# A helical minibinder against a Streptomyces MerR family regulator

Target sequence: MEELAKEAGIPVRTVRFYRERGLISPPRREGRIAWYDDHHLARLRTIAGLLERGHTLTGIADLARTFESGRDVAEVLGLGEPTEETPVRLTPERLADYFEGEVTPENLAAALDLGYLATDGDEIVHMSRRLLEVSAELVREGVPLATVLSAARRVREHADALAELFVSALEAHSDEREPPQLRPLARAVVDAELSMALDRRLRHENTARPPRGPAS

Starting binder, 63 residues: GLTPEERREARAAQVFRVLARGFSKQFDDDEIERLAAELAPVYGVALSFMRRLLDEFLRRRHA

Predicted complex (target, then binder):
């Protein structure tokens, strides 16, 4: 338990409290020794993310109990194995505030069709906190939401092709369905290549401007 | 219990009941028709049902 709490960045008593509330599964036991695994760590990080967004421990525990009886909690909240995306629960009013009145019929239909939005009780669940925050920032910077959503469809097409590429490449050299290095290595390659692609694109778009010296 | 069609209708109704709380009622008749045509297939419901649903929850009300 101490190693798990250290890796999760929370006090041991907090991990014990979560276990007593049924928010994480019990450890696997071998004699008197308790073993926690990466599933326990991922769960703790998910709980922390939901708390940071203003969910209550009672609400999180209620969802966990509800779906343990008939459905995977991760599937409903976007917390399923093997996802690292953190969903966001928000009020409808809060969602409207993110987009500054750019909710049109076309944009609403696009967001629902992409599967970004669900409901749970009287609240909305956005499936990815970071996609929500980035989309809202682009809109605040003056990119029309329709443009953001159109780009999201195109990015999804490329992401699907990249996922197929990485899965196929690693299956050819591994017996594992998902090698433990697949996601971090795929992300690192894509991030580096995107960074270099942006550098090439922006260098071609810059007209030469003389640098302004302090005395020029 | 509910038929499969009734389950899809109930799901759509829940979504738009919740969404209506956050949006200004700013959709006119033409916008409602466009939205209904796009979303009826997404939820697997009849166009007439989706139109009535969106009319109830998202239509701009007269002053």
């Amino acid at each position: 338990m101490e190693e798990l709490a250290k890796e999760a960045g929370i006090p041991v008593r907090t991990v014990r409290f979560y276990r007593e509330r049924g928010l994480i599964s019990p450890p696997r036991r071998e004699g008197r020794i308790a073993w926690y695994d990466d599933h326990h760590l991922a769960r703790l990080r998910t709980i922390a993310g939901l708390l940071e967004r203003g969910h209550t421990l009672t609400g999180i525990a209620d969802l966990a109990r509800t779906f343990e009886s008939g459905r995977d909690v991760a599937e409903v909240l976007g917390l399923g194995e093997p996802t690292e995306e953190t969903p966001v629960r928000l009020t409808p009013e809060r969602l409207a505030d993110y987009f500054e009145g750019e909710v049109t019929p076309e944009n609403l239909a696009a967001a629902l069709d992409l599967g970004y939005l669900a409901t749970d009780g009287d609240e909305i669940v956005h499936m990815s906190r970071r996609l929500l925050e980035v989309s809202a920032e682009l809109v605040r910077e003056g990119v029309p939401l329709a443009t953001v959503l159109s780009a999201a469809r195109r990015v999804r097409e490329h992401a699907d092709a990249l996922a197929e590429l990485f899965v196929s490449a690693l299956e050819a050299h591994s017996d594992e369905r998902e090698p433990p290095q697949l996601r971090p290595l795929a992300r690192a390659v894509v991030d580096a290549e995107l960074s270099m692609a942006l550098d090439r694109r922006l260098r071609h778009e810059n007209t030469a401007r003389p640098p302004r010296g302090p005395a020029s | 219990g509910l038929t499969p069609e009734e389950r899809r209708e109930a799901r759509a109704a829940q979504v738009f009941r919740v969404l209506a709380r956050g949006f200004s009622k700013q959709f006119d008749d033409d916008e409602i028709e466009r939205l209904a045509a796009e979303l009826a297939p997404v939820y697997g419901v009849a166009l007439s049902f989706m139109r009535r649903l969106l009319d109830e929850f998202l239509r701009r009300r007269h002053a």

The target was a MerR family transcriptional regulator from Streptomyces, possibly just one domain of it. The site spanned a helix carrying Pro92 and Glu93, another running from Pro105 to Asp113, and the strands and turn from Ala118 to Ile124. The binder's first helix initially lay against the strands and the Pro92 region, and its second against the Pro105 helix.

All structures and outcomes here were computed, so each verdict is a prediction and none is a measured affinity. Each mutant was built on, and compared with, the working design, meaning the best one up to that point.

## Nonpolar contacts and the acidic rim

Leu39→Arg ranked lower than the starting design. Leu39, on the binder's second helix, had rested against the target's Ala109 and Leu112, and the mutant could not be placed reliably. A charged side chain was probably a poor match for that nonpolar patch.

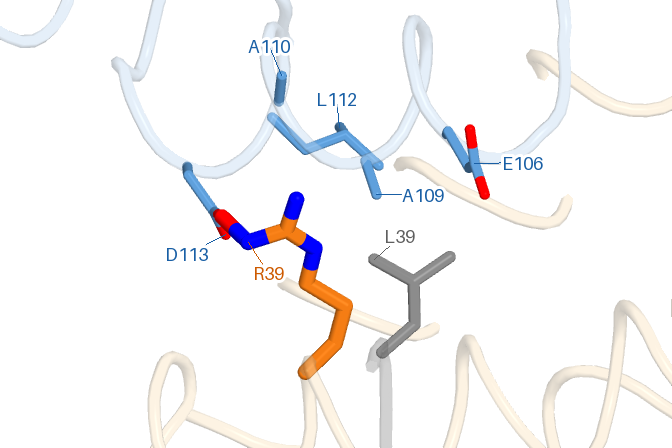
Leu39→Arg near target Ala109, Leu112 and Asp113, with the old side chain gray, the new one orange and target residues blue. In every panel, a dashed line is a polar contact in that particular model; the text counts only contacts that most of the models share.

Arg17→Lys/Arg21→His, on the first helix, was expected to hurt. Binder Arg17 had formed a salt bridge with target Asp122, while Arg21 had paired with Glu93, touched Pro92 and hydrogen-bonded to the Asp122 backbone. No dependable pose emerged. Histidine is shorter than arginine and mostly neutral, which may have mattered, but the replacements were not tested separately.

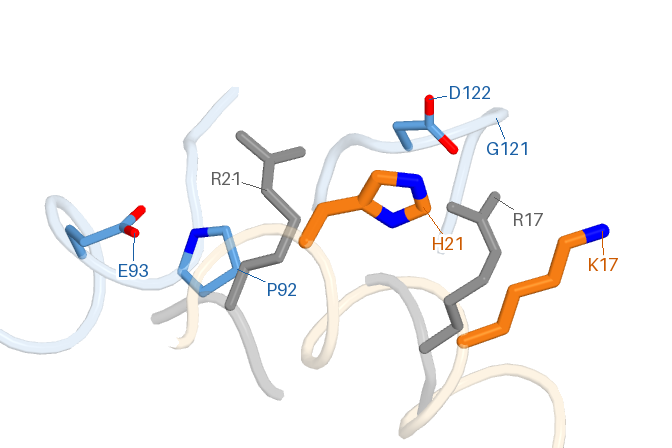
Arg17→Lys/Arg21→His beside target Pro92, Glu93, Gly121 and Asp122.

Phe16→Leu strengthened the modelled interaction and became the working design. The phenylalanine, on the first helix, had leaned on target Leu112, whereas the leucine made no consistent contact. The contacts did not explain the gain.

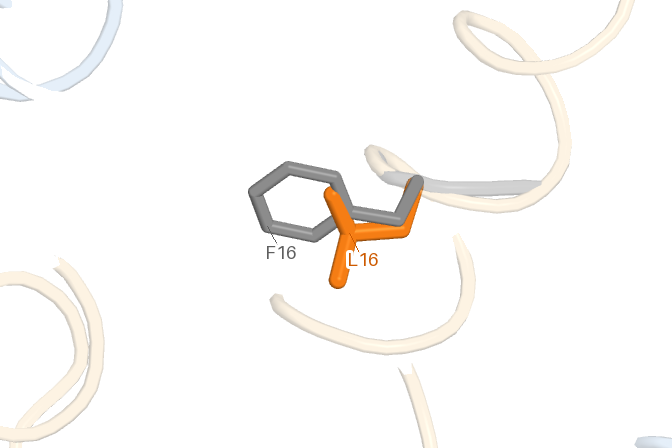
Phe16→Leu, with the old binder laid onto the new pose and no target residue near enough to draw.

Gly22→Leu ranked far lower. Binder Gly22 had only grazed target Pro92, Glu93 and Ala96, and the mutant had no trustworthy pose. Having no side chain probably let the first helix approach closely here, leaving no room for leucine.

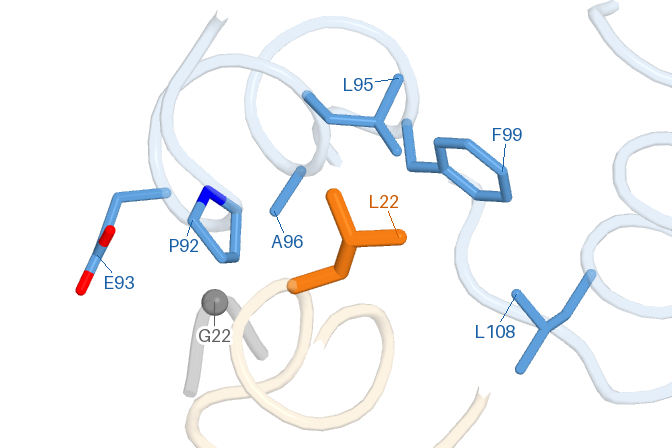
Gly22→Leu laid onto the earlier pose, among target Pro92, Glu93, Leu95, Ala96, Phe99 and Leu108.

With Arg7→Tyr/Arg21→Ile/Leu35→Ile, the modelled interaction got weaker and the binder's placement became uncertain. Arg7 had made no lasting contact, Arg21 had still been paired with target Glu93, and Leu35 had touched Pro105 and Ala109. Losing the salt bridge or putting a β-branched residue into the second helix could each have contributed.

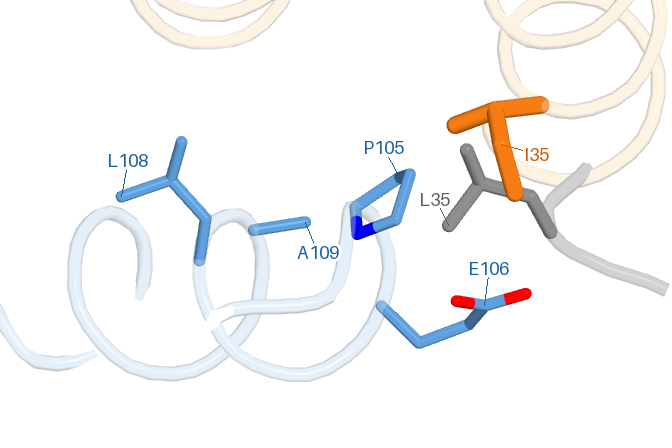
Leu35→Ile next to target Pro105, Glu106, Leu108 and Ala109.

## The second helix along Pro105 and Ala109

Glu31→Asp/Glu38→Gln was expected to help greatly, and both replacements were carried forward. Binder Asp31 kept the contact with target Pro105, and Gln38 reached Glu106 as well as Ala109.

The whole pose also shifted. Binder Phe23 gained contacts with target Pro92 and Ile124, and Val42 met Ala109. Meanwhile Arg17 lost its salt bridge to Asp122, Leu19 left Leu112 and Arg21 left Pro92. The gain may have come from this reseating more than from either new side chain itself.

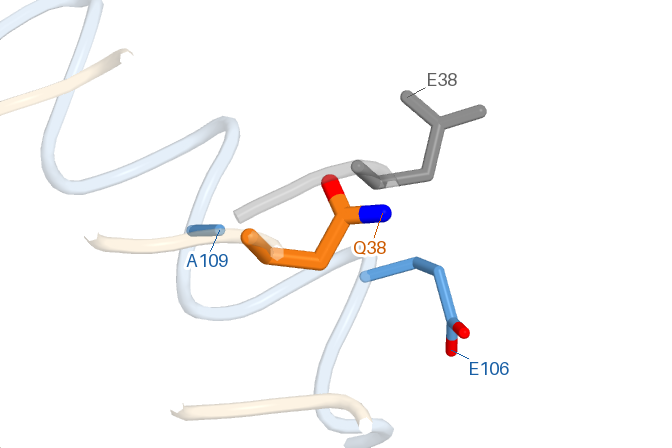
Glu38→Gln beside target Glu106 and Ala109.

## The first helix and its pocket

Phe23→Lys ranked much lower. The binder's ring had sat in a pocket lined by target Pro92, Val103, Leu108 and Ile124, and with lysine no convincing complex was modelled. The likely cause was trading a broad nonpolar surface for a charge that the pocket could not satisfy.

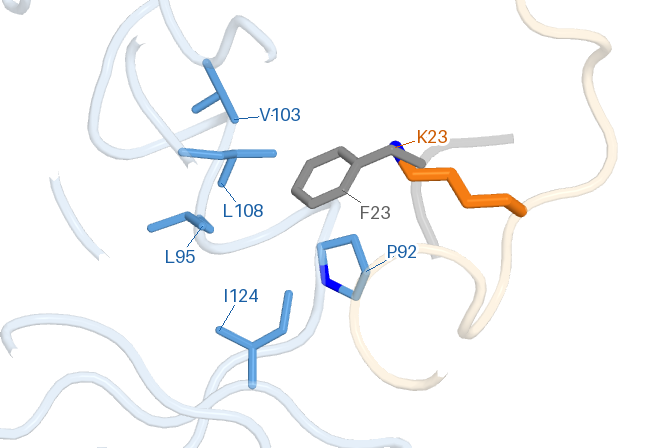
Phe23→Lys laid onto the earlier pose, among target Pro92, Leu95, Val103, Leu108 and Ile124.

Glu5→Arg/Gln14→His/Ala46→Ser weakened the modelled interaction sharply and left the pose unresolved. Binder Glu5, on the first helix, and Ala46, in a loop, had made no regular contact, and Gln14 had merely brushed target Thr119 and Gly121. Such sparse contacts did not account for the size of the loss.

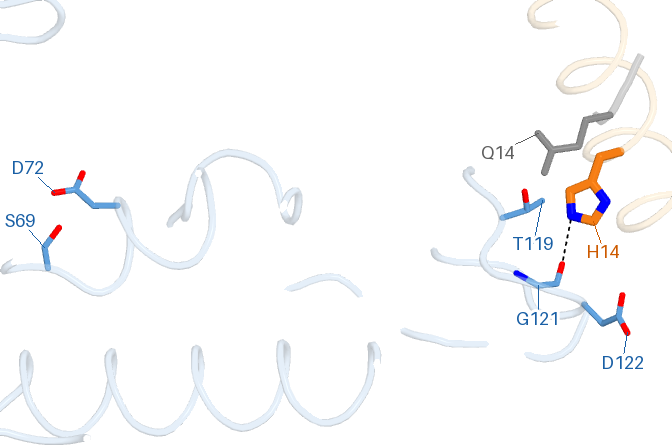
Gln14→His near target Thr119, Gly121 and Asp122.

Ala10→Ser/Phe23→Arg/Tyr43→Lys was expected to hurt badly, and it too lacked a reliable pose. Binder Ala10 had no steady partner, and Tyr43 had just skimmed target Leu112. A positive charge in the Phe23 pocket was the likeliest cause, given the lysine result, although arginine was not tested alone.

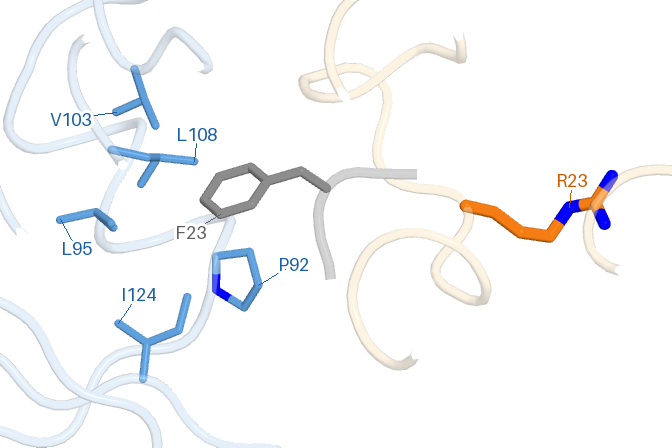
Phe23→Arg laid onto the earlier pose, with target Pro92, Leu95, Val103, Leu108 and Ile124.

Leu16→Phe/Gln26→Met/Arg60→Ala ranked higher and became the working design, restoring the original residue at position 16. Neither that position nor position 60, on the third helix, had a stable target contact before or after. Met26, at the end of the first helix, settled against target Pro92 and Glu93, which glutamine had not done. Its flexible, nonpolar side chain plausibly extended the packing beside Phe23, though its share of the gain was not isolated.

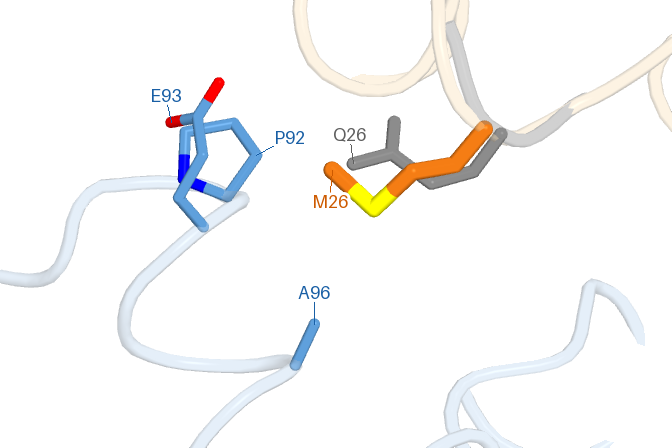
Gln26→Met beside target Pro92, Glu93 and Ala96.

## Around Glu106 and the Gly121 turn

Gln38→Asn left the ranking about the same and was not kept. The shorter amide still touched target Glu106 and Ala109, and binder Arg34 added packing against Glu106. Side-chain length seemed to matter little here.

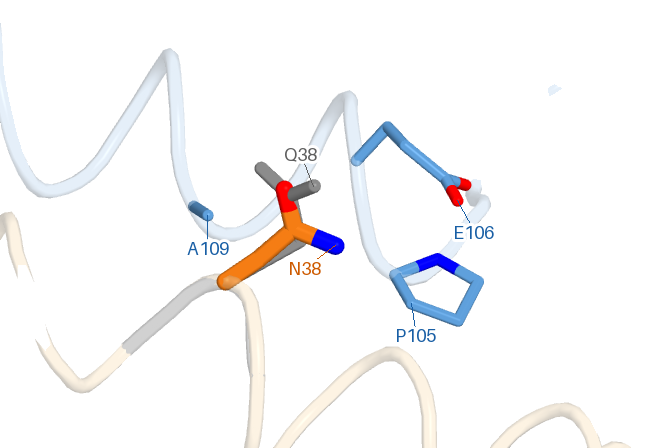
Gln38→Asn near target Pro105, Glu106 and Ala109, with the old binder laid onto the new pose.

Gln14→Trp was expected to make little difference, so glutamine stayed. Binder Gln14 had by then been hydrogen-bonding to target Thr119 and the Gly121 backbone. Tryptophan kept the backbone bond, lost the other and lay against Leu63, Val76, Leu77 and Gly121. Binder Leu2 also reached target Phe67 and Asp72, and Arg7 formed a salt bridge with Asp72. The larger footprint brought no predicted benefit.

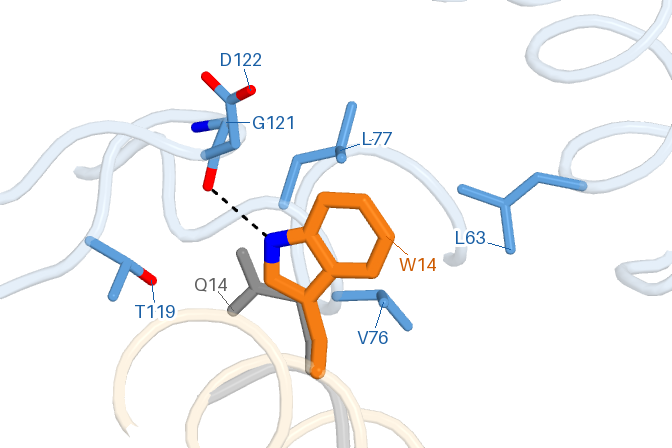
Gln14→Trp among target Leu63, Val76, Leu77, Thr119 and Gly121, with the old binder laid onto the new pose.

Gln14→His/Lys25→Asp/Gln38→Glu ranked level with the working design and was set aside. Binder His14 preserved the hydrogen bonds to target Thr119 and Gly121, so histidine was tolerated in this background. Position 25 stayed out of contact. Glu38 kept its packing on Glu106 and Ala109 despite bringing like charges together, which argued against charge relief alone as the reason for the earlier large gain.

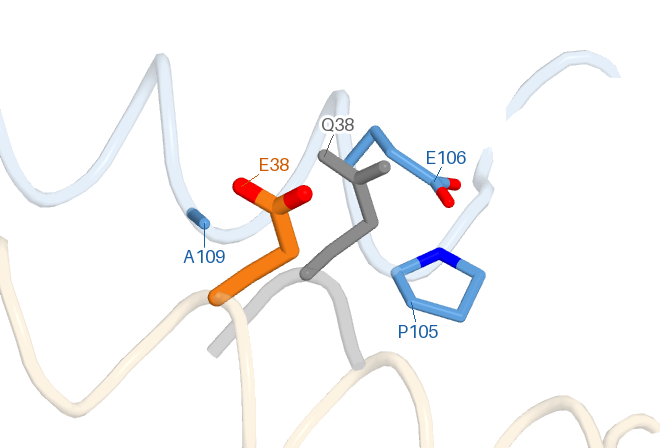
Gln38→Glu beside target Pro105, Glu106 and Ala109.

## The Leu112 patch and the Pro105 edge

Arg21→Lys/Val42→Ile barely changed the modelled interaction and was not adopted. Binder Arg21 no longer had a steady partner in this pose, and lysine found none. On the second helix, Val42 had touched target Ala109, Leu112 and Asp113, and isoleucine kept all but Leu112. Binder Asp31 gained packing on Pro105 while Val15 lost Thr119. These conservative replacements appeared simply to redistribute contacts.

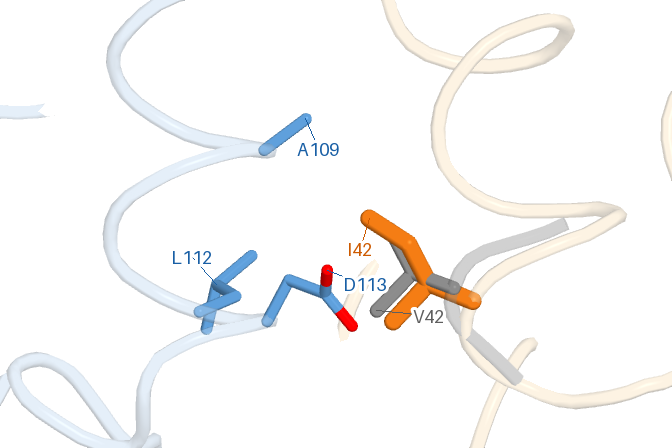
Val42→Ile against target Ala109, Leu112 and Asp113.

Leu19→Met/Arg34→Tyr/Val42→Lys ranked lower. Binder Met19 added target Leu108 and Leu112 to the existing Ile124 contact. Tyr34 lay against Pro105 and Glu106 but could not reproduce arginine's salt bridge to Glu106, and Lys42 lost Ala109. Elsewhere, binder Met26, Asp31 and Leu35 gained contacts, but Leu35 left Pro105 and both Gln14 and Val15 lost Thr119. The missing salt bridge and the new charge beside Leu112 were both plausible costs.

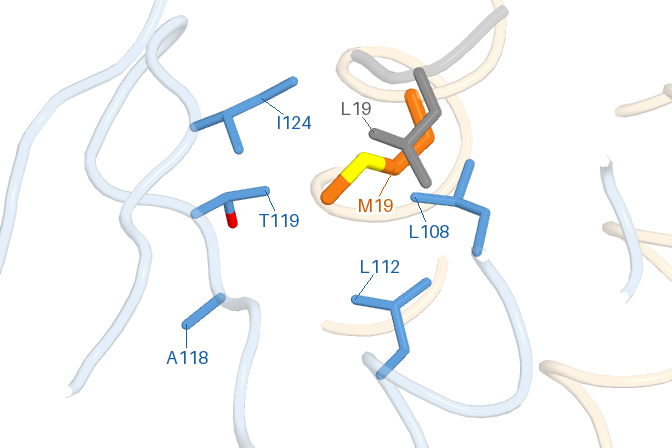
Leu19→Met among target Leu108, Leu112, Ala118, Thr119 and Ile124.

Asp31→Glu had essentially no effect on the ranking, and aspartate remained. The longer side chain rested on target Pro105, which Asp31 had only grazed, and binder Phe27 picked up Val103. Either acid evidently suited this edge.

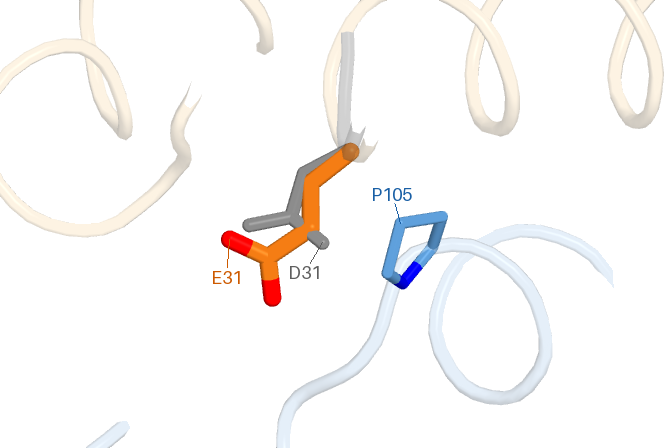
Asp31→Glu beside target Pro105.

Asp31→Ala/Gln38→Ala/Arg61→Lys was expected neither to help nor to hurt, and was not retained. Binder Ala31 touched target Pro105, Ala38 only brushed Pro105 and Ala109, and position 61 remained out of contact. Positions 31 and 38 therefore seemed to need no particular polar group in this background.

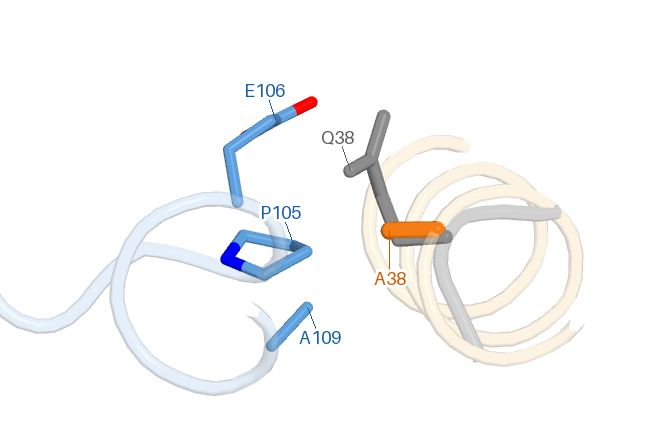
Gln38→Ala near target Pro105, Glu106 and Ala109.

## The resulting interface

The best design differed from the start by Gln26→Met/Glu31→Asp/Glu38→Gln/Arg60→Ala. It ranked far higher, and its interface was predicted with confidence.

Final sequence: GLTPEERREARAAQVFRVLARGFSKMFDDDDIERLAAQLAPVYGVALSFMRRLLDEFLRARHA

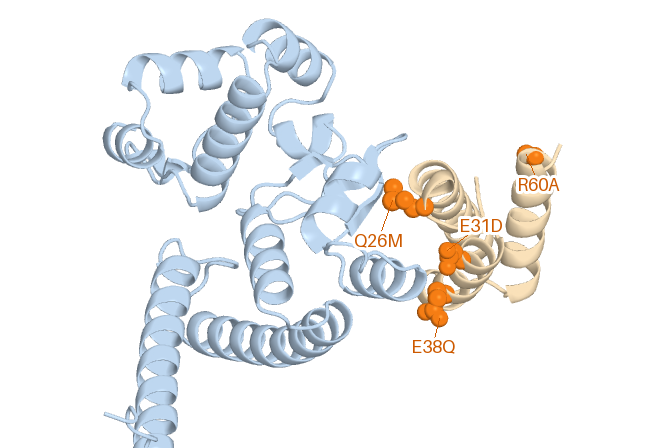
The final complex, with the target pale blue, the binder pale orange and side chains that differ from the start as orange spheres.

The predictions favored a nonpolar center, with binder Phe23 in the pocket formed by target Pro92, Val103, Leu108 and Ile124, and glycine beside it at position 22. Around it, binder Val15, Val18 and Leu19 covered the strand region, Met26 lay on Pro92, and Phe27, Leu35, Leu39 and Val42 followed the helix from Pro105 to Asp113.

At the rim, the favored design used binder Arg34 to pair with target Glu106, Arg11 to hydrogen-bond to the Thr119 backbone, and a hydrogen-bond donor at position 14 for the Gly121 backbone. Positions 31 and 38 accepted varied side chains. The predictions argued most clearly against bulk at position 22 and positive charge at 23 or 39, and more tentatively against losing Arg34 or placing lysine at 42.